Researcher: The target is a PqqD family protein from a Deltaproteobacteria bacterium.

Target sequence: MRDPPERRNPVKQECERFSPDTIVQATPGKTFSAVEDEVVILDLEKGTYFALDEVGRFVWERLQAPKGVEELEAAILETYEVEPDVCRNDLLELLADLDRQGLIEIVE

Starting minibinder: QNFGLREIPPNVDDEKERIMVLRGLIGIFNNSDYSEKEKYKVADIIAVLVRDEKEFQKILKYFSEEDIKILKIAYKKYLQ

Predicted starting complex, target first:
Amino acid sequence: MRDPPERRNPVKQECERFSPDTIVQATPGKTFSAVEDEVVILDLEKGTYFALDEVGRFVWERLQAPKGVEELEAAILETYEVEPDVCRNDLLELLADLDRQGLIEIVE
Amino acid sequence: QNFGLREIPPNVDDEKERIMVLRGLIGIFNNSDYSEKEKYKVADIIAVLVRDEKEFQKILKYFSEEDIKILKIAYKKYLQ
Repeated sequence: MRDPPERRNPVKQECERFSPDTIVQATPGKTFSAVEDEVVILDLEKGTYFALDEVGRFVWERLQAPKGVEELEAAILETYEVEPDVCRNDLLELLADLDRQGLIEIVE
Repeated sequence: QNFGLREIPPNVDDEKERIMVLRGLIGIFNNSDYSEKEKYKVADIIAVLVRDEKEFQKILKYFSEEDIKILKIAYKKYLQ
């Protein structure tokens, strides 16, 4: 029986910028509207659209004001049935994706 | 899980995504919190997404009468 390679260099997670006490908010000036349980975001500067699935929309709506990462995680766990480790990892990945697209900013 | 962010390019080739984006744009257009400048830009984007008469007719069944009025105004502007 062969083991998978253990020595893949872990790609440094793009979400390393986000600790539990990091404060984030949606970048001001984006236009958006809810569509069913999702949200459509229009970036007029890039000329692109973004869509967020249900939990992503939940996070986006709360980020219309500054929020701590730990605060967001707690809100998700309170609202959805998701394991805490899965929630943390998925939230951090979402925040990294939003940051890469310029849709959120760290408030410090 | 439902944490997904996806980027949708401006010409939106998928019909289901085009309908979703149009519903979002109509929502922005109807939102009194956005400026007239933003709404003019949104109307221009709507006009591009409804493309031509044949494609416009295909999607009308997915919209309310009120939303169809907005789409027709944008479409008519684009064809001028």

Modeller: None of these binders has been made or tested, so every structure and outcome is a prediction.

Researcher: Imagine the starting binder with only Y to E at position 34. How would its affinity compare?

Modeller: Predicted affinity is lower, so the starting design stays. Y34, in a binder loop, rests against the target's T31 and hydrogen-bonds to the backbone of its F32. Glutamate loses that bond and only grazes T31, which probably explains the drop.

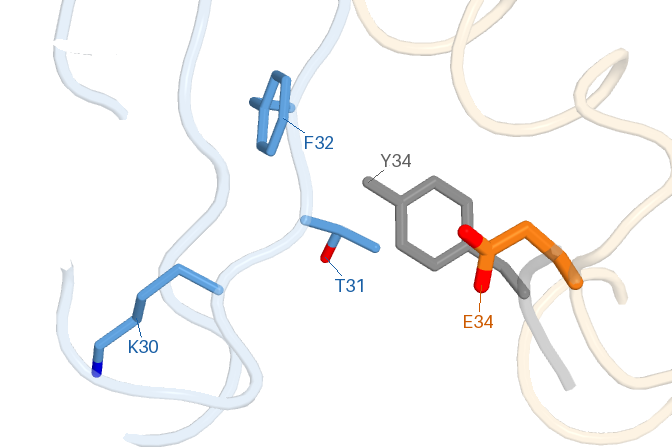
Y to E at binder position 34, with the old side chain gray, the new one orange, and target K30, T31 and F32 blue. Each close-up shows one of several predicted models, with close polar atoms joined by dashes; the discussion ignores those that don't recur across predictions.

Researcher: What's the effect on binding of G to Y at position 4?

Modeller: Neutral, as modelled. This loop position keeps its backbone pairing with target D53 and adds another hydrogen bond from its backbone to that residue. The ring itself finds no partner, and glycine stays.

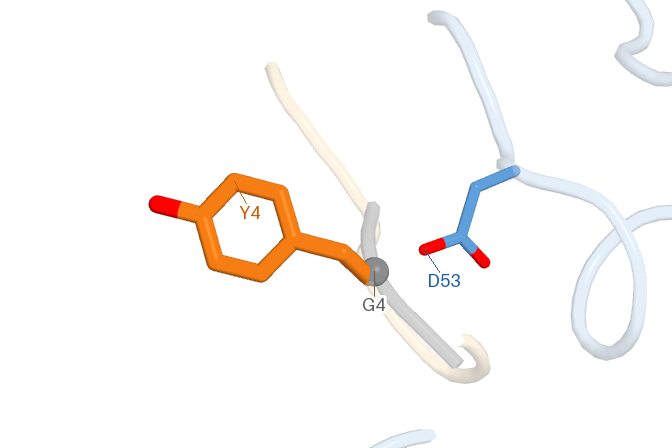
G to Y at binder position 4, with target D53.

Researcher: Is the variant with E to Y at position 38 predicted to be the better binder?

Modeller: No, it is predicted comparable and is not kept. On the binder's second helix, glutamate touches target T31. Tyrosine adds a hydrogen bond there and reaches target L44, but binder K41 loses touch with L44, so the changes may cancel.

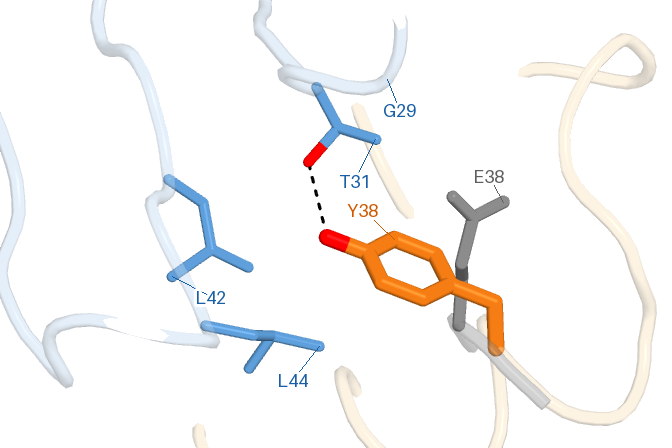
E to Y at binder position 38, with target T31, L42 and L44.

Researcher: Would N to D at position 2, together with E to R at position 7, leave binding unaffected?

Modeller: Yes, predicted binding is essentially unaffected, and neither is kept. Aspartate preserves the backbone hydrogen bonds to target V55 and G56, though it brings a negative charge close to the target's acidic D53 and E54. Arginine lies against target F50, as glutamate does.

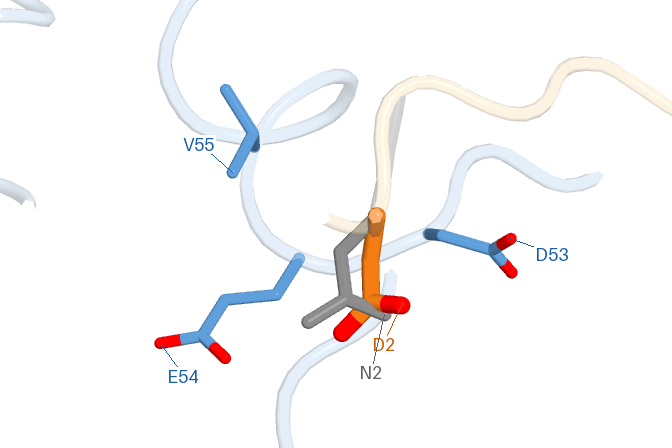
N to D at binder position 2, with target D53, E54 and V55.

Researcher: Suppose the step is N to Y at position 2 plus E to K at position 38. How does affinity compare?

Modeller: Computed affinity is roughly unchanged, so both are set aside. Tyrosine touches target D53 but gives up the backbone bonds to V55 and G56. Lysine adds a hydrogen bond to target T31 and a contact with target L44. One replacement could be offsetting the other.

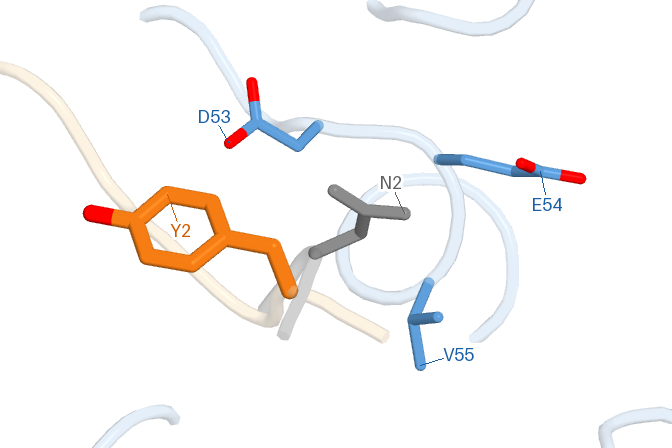
N to Y at binder position 2, with target D53, E54 and V55.

Researcher: What's the effect of G to E at position 24 with I to S at position 28?

Modeller: Strongly negative in the prediction, and both are discarded. On the binder's first helix, G24 skims target S33, V35 and V40, while I28 sits against target T31 and F32. The variant cannot be placed reliably on the target, so its contacts are unknown. Glutamate may crowd a tight, partly nonpolar spot, and serine removes hydrophobic bulk, but this step cannot apportion the damage.

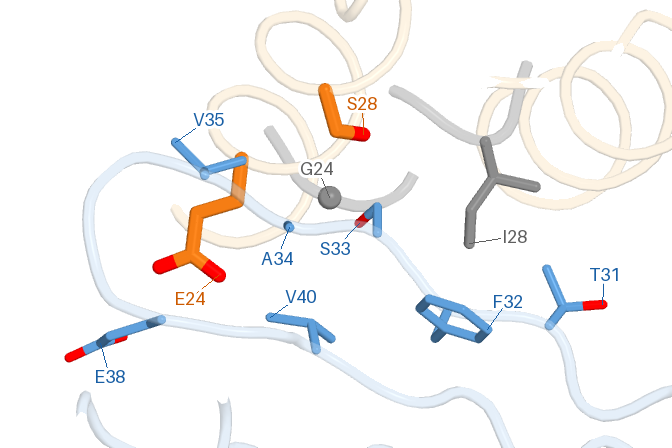
G to E at binder position 24 and I to S at position 28, with target T31, F32, S33, V35 and V40.

Researcher: Is E to R at position 38 expected to give a better binder?

Modeller: No, the expected binding is comparable, and glutamate stays. Arginine keeps the contact with target T31 and adds a hydrogen bond, while binder K41 and L5 lose target L44 and L103, respectively. Tyrosine, lysine and arginine all bond to T31 without a net gain, suggesting that this bond is worth little.

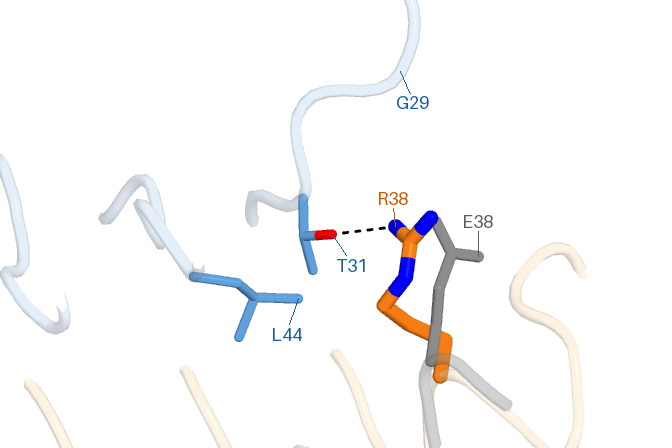
E to R at binder position 38, with target G29, T31 and L44.

Researcher: Is it true that E to M at position 7 would leave binding unaffected?

Modeller: Yes, modelled binding hardly moves, and the replacement is not kept. In the binder's strand, methionine leans on target F50 just as glutamate does. A greasier side chain beside that ring apparently adds little.

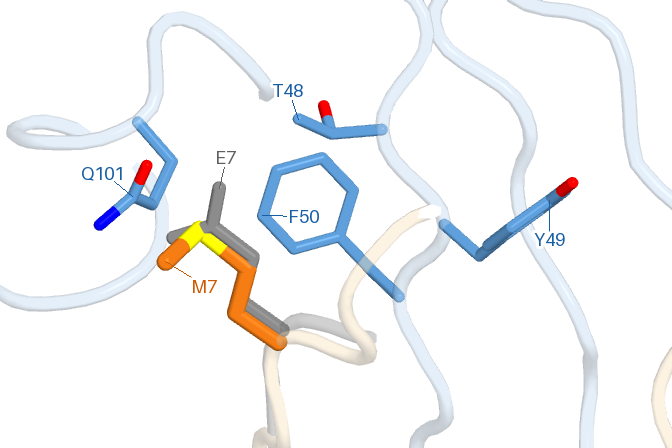
E to M at binder position 7, with target T48, Y49, F50 and Q101.

Researcher: Picture a version differing only by I to T at position 28. How would its affinity compare?

Modeller: Predicted affinity is far lower, so isoleucine stays. Threonine still touches target T31 but loses F32, and binder E38 also slips off T31. New contacts nearby, including a hydrogen bond from binder G24's backbone to target S33, do not compensate. Threonine is branched like isoleucine but smaller and polar, so this site seems to need hydrophobic bulk.

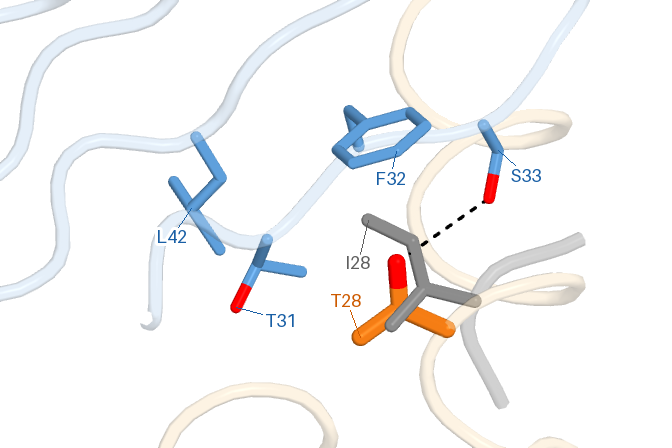
I to T at binder position 28, with target T31, F32, S33 and L42.

Researcher: What does I to V at position 45 do to binding?

Modeller: Nothing much, by prediction, and it is not adopted. Isoleucine, on the second helix, meets target L42 and Y49, whereas the shorter valine reaches only Y49. Binder L25 picks up L42, perhaps covering the loss.

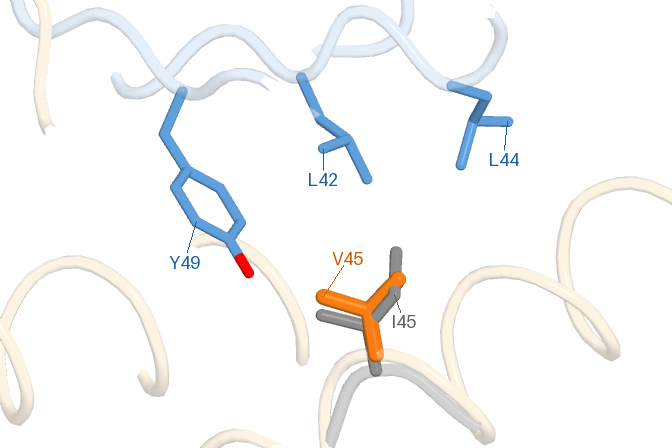
I to V at binder position 45, with target L42, L44 and Y49.

Researcher: Is the variant with E to V at position 7 and I to T at position 28 predicted to bind better?

Modeller: No, it is predicted worse, and neither is kept. Valine holds target F50 and adds Q101, but threonine again loses target F32. Binder M20, E38 and I45 shed contacts too. Threonine is the likely cause, given its large penalty alone.

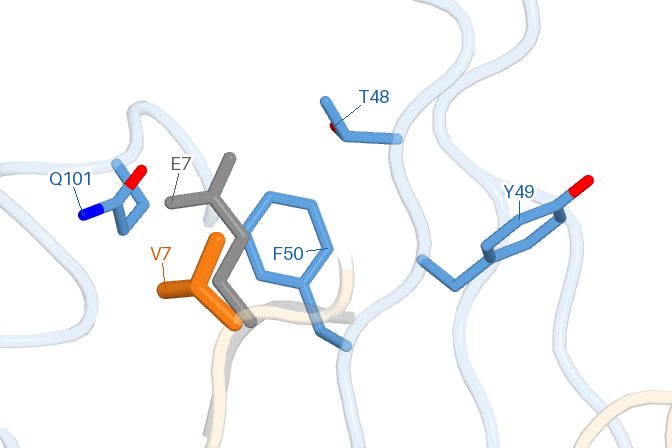
E to V at binder position 7, with target T48, Y49, F50 and Q101.

Researcher: Would E to R at position 7, on its own, leave binding as it is?

Modeller: Yes, computed binding is essentially the same, so glutamate remains. Either side chain rests on target F50. Since reversing the charge changes so little, charge seems unimportant here.

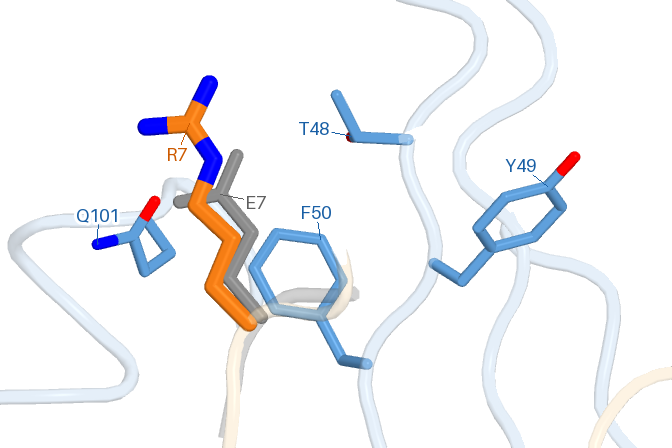
E to R at binder position 7, with target T48, Y49, F50 and Q101.

Researcher: Imagine M to L at position 20 together with I to L at position 45. How would affinity compare?

Modeller: Predicted affinity is higher, and this becomes the best design so far, with both carried forward. On the first helix, L20 covers target V35 and V40, as methionine does. Binder L45 keeps target L42 but leaves Y49, and binder E7 gains target T48. Leucine may fit these nonpolar patches more snugly, but the contacts don't clearly explain the gain, and neither replacement can take the credit alone.

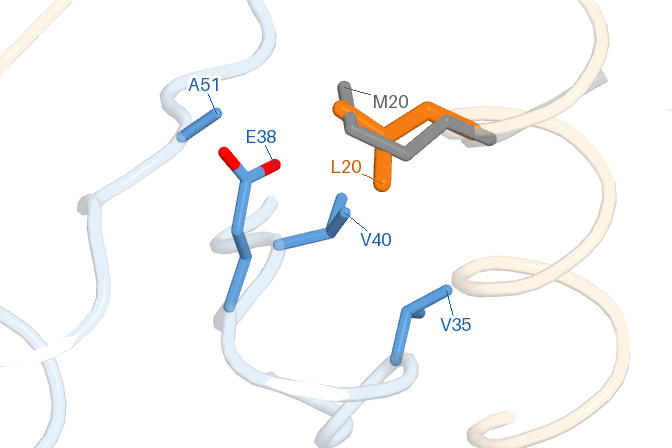
M to L at binder position 20, with target V35, E38, V40 and A51.

Researcher: On that design, what's the effect of L to V at position 5 with V to I at position 42?

Modeller: Neutral in the prediction, so neither is adopted. In the strand, valine keeps target L52, D97 and L98 and gains L94, but loses F50 and L103. On the second helix, binder V42 only brushes target L42, while isoleucine settles against both L42 and L44. These gains and losses may balance.

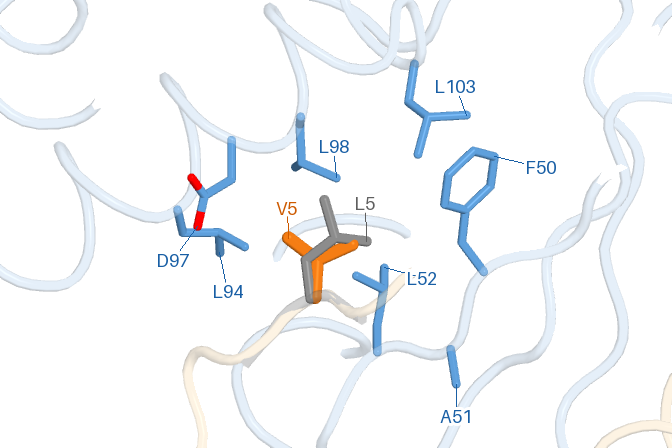
L to V at binder position 5, with target F50, L52, L94, D97, L98 and L103.

Researcher: Is F to M at position 3 predicted to beat the best design so far?

Modeller: No, it is predicted comparable, and phenylalanine stays. From this loop, methionine fills the same pocket of target V55, I76, D90 and L91, trading C87 for L94, although binder G4 loses its backbone bond to target D53. The pocket seems to accept a large hydrophobic side chain with or without a ring.

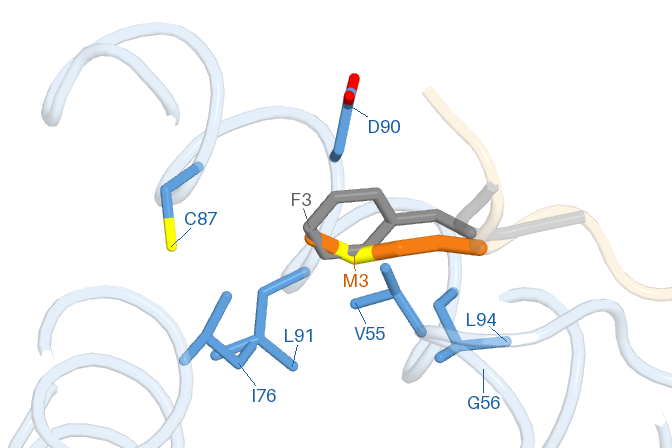
F to M at binder position 3, with target V55, I76, C87, D90, L91 and L94.

Researcher: Is it true that G to R at position 4 would leave binding unaffected?

Modeller: No, predicted binding rises, and arginine joins the best design so far. The backbone bond to target D53 is unchanged. Elsewhere, binder L20, L25 and I28 gain contacts, while E7, V12 and Y34 lose some. With tyrosine neutral here, albeit on the starting design, simply replacing glycine seems insufficient. A positive charge near the target's D53 and E54 may help, but the arginine shows no salt bridge, so that remains an inference.

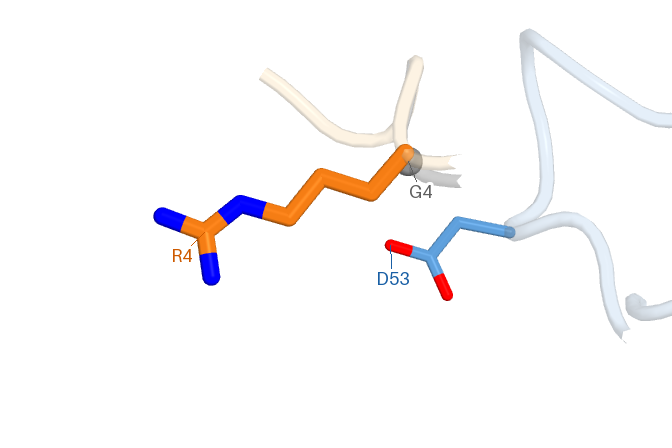
G to R at binder position 4, with target D53.

Researcher: Which design is best overall?

Modeller: The one with G to R at position 4, M to L at position 20 and I to L at position 45. It is predicted to bind far better than the start, with a confidently modelled interface.

Final sequence: QNFRLREIPPNVDDEKERILVLRGLIGIFNNSDYSEKEKYKVADLIAVLVRDEKEFQKILKYFSEEDIKILKIAYKKYLQ

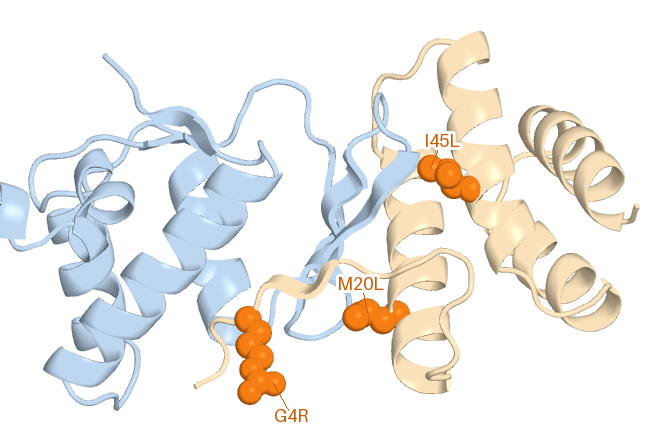
The whole final complex, with the target pale blue, the binder pale orange, and side chains that differ from the start as orange spheres.

Researcher: What does this target want from a binder?

Modeller: The predictions favor an extended segment whose backbone, at binder positions 2, 4, 6 and 8, hydrogen-bonds to the target's backbone. Along it, hydrophobic side chains at 3 and 5 fill mostly nonpolar pockets, and R6, never varied, forms salt bridges with target E38 and D53. Arginine is the preferred residue of those tried at 4.

On the helices, they favor aliphatic side chains: isoleucine at 28 against target T31 and F32, and the leucine pair at 20 and 45 over target V35, V40 and L42. Binder I8, V21 and L25 cover target Y49, and tyrosine is preferred to glutamate at 34. Replacements at binder positions 2, 7 and 38 bring no predicted gain.

Above all, the predictions argue against a small polar residue at 28. Glutamate at the closely fitting position 24 also deserves caution, though its effect is never isolated.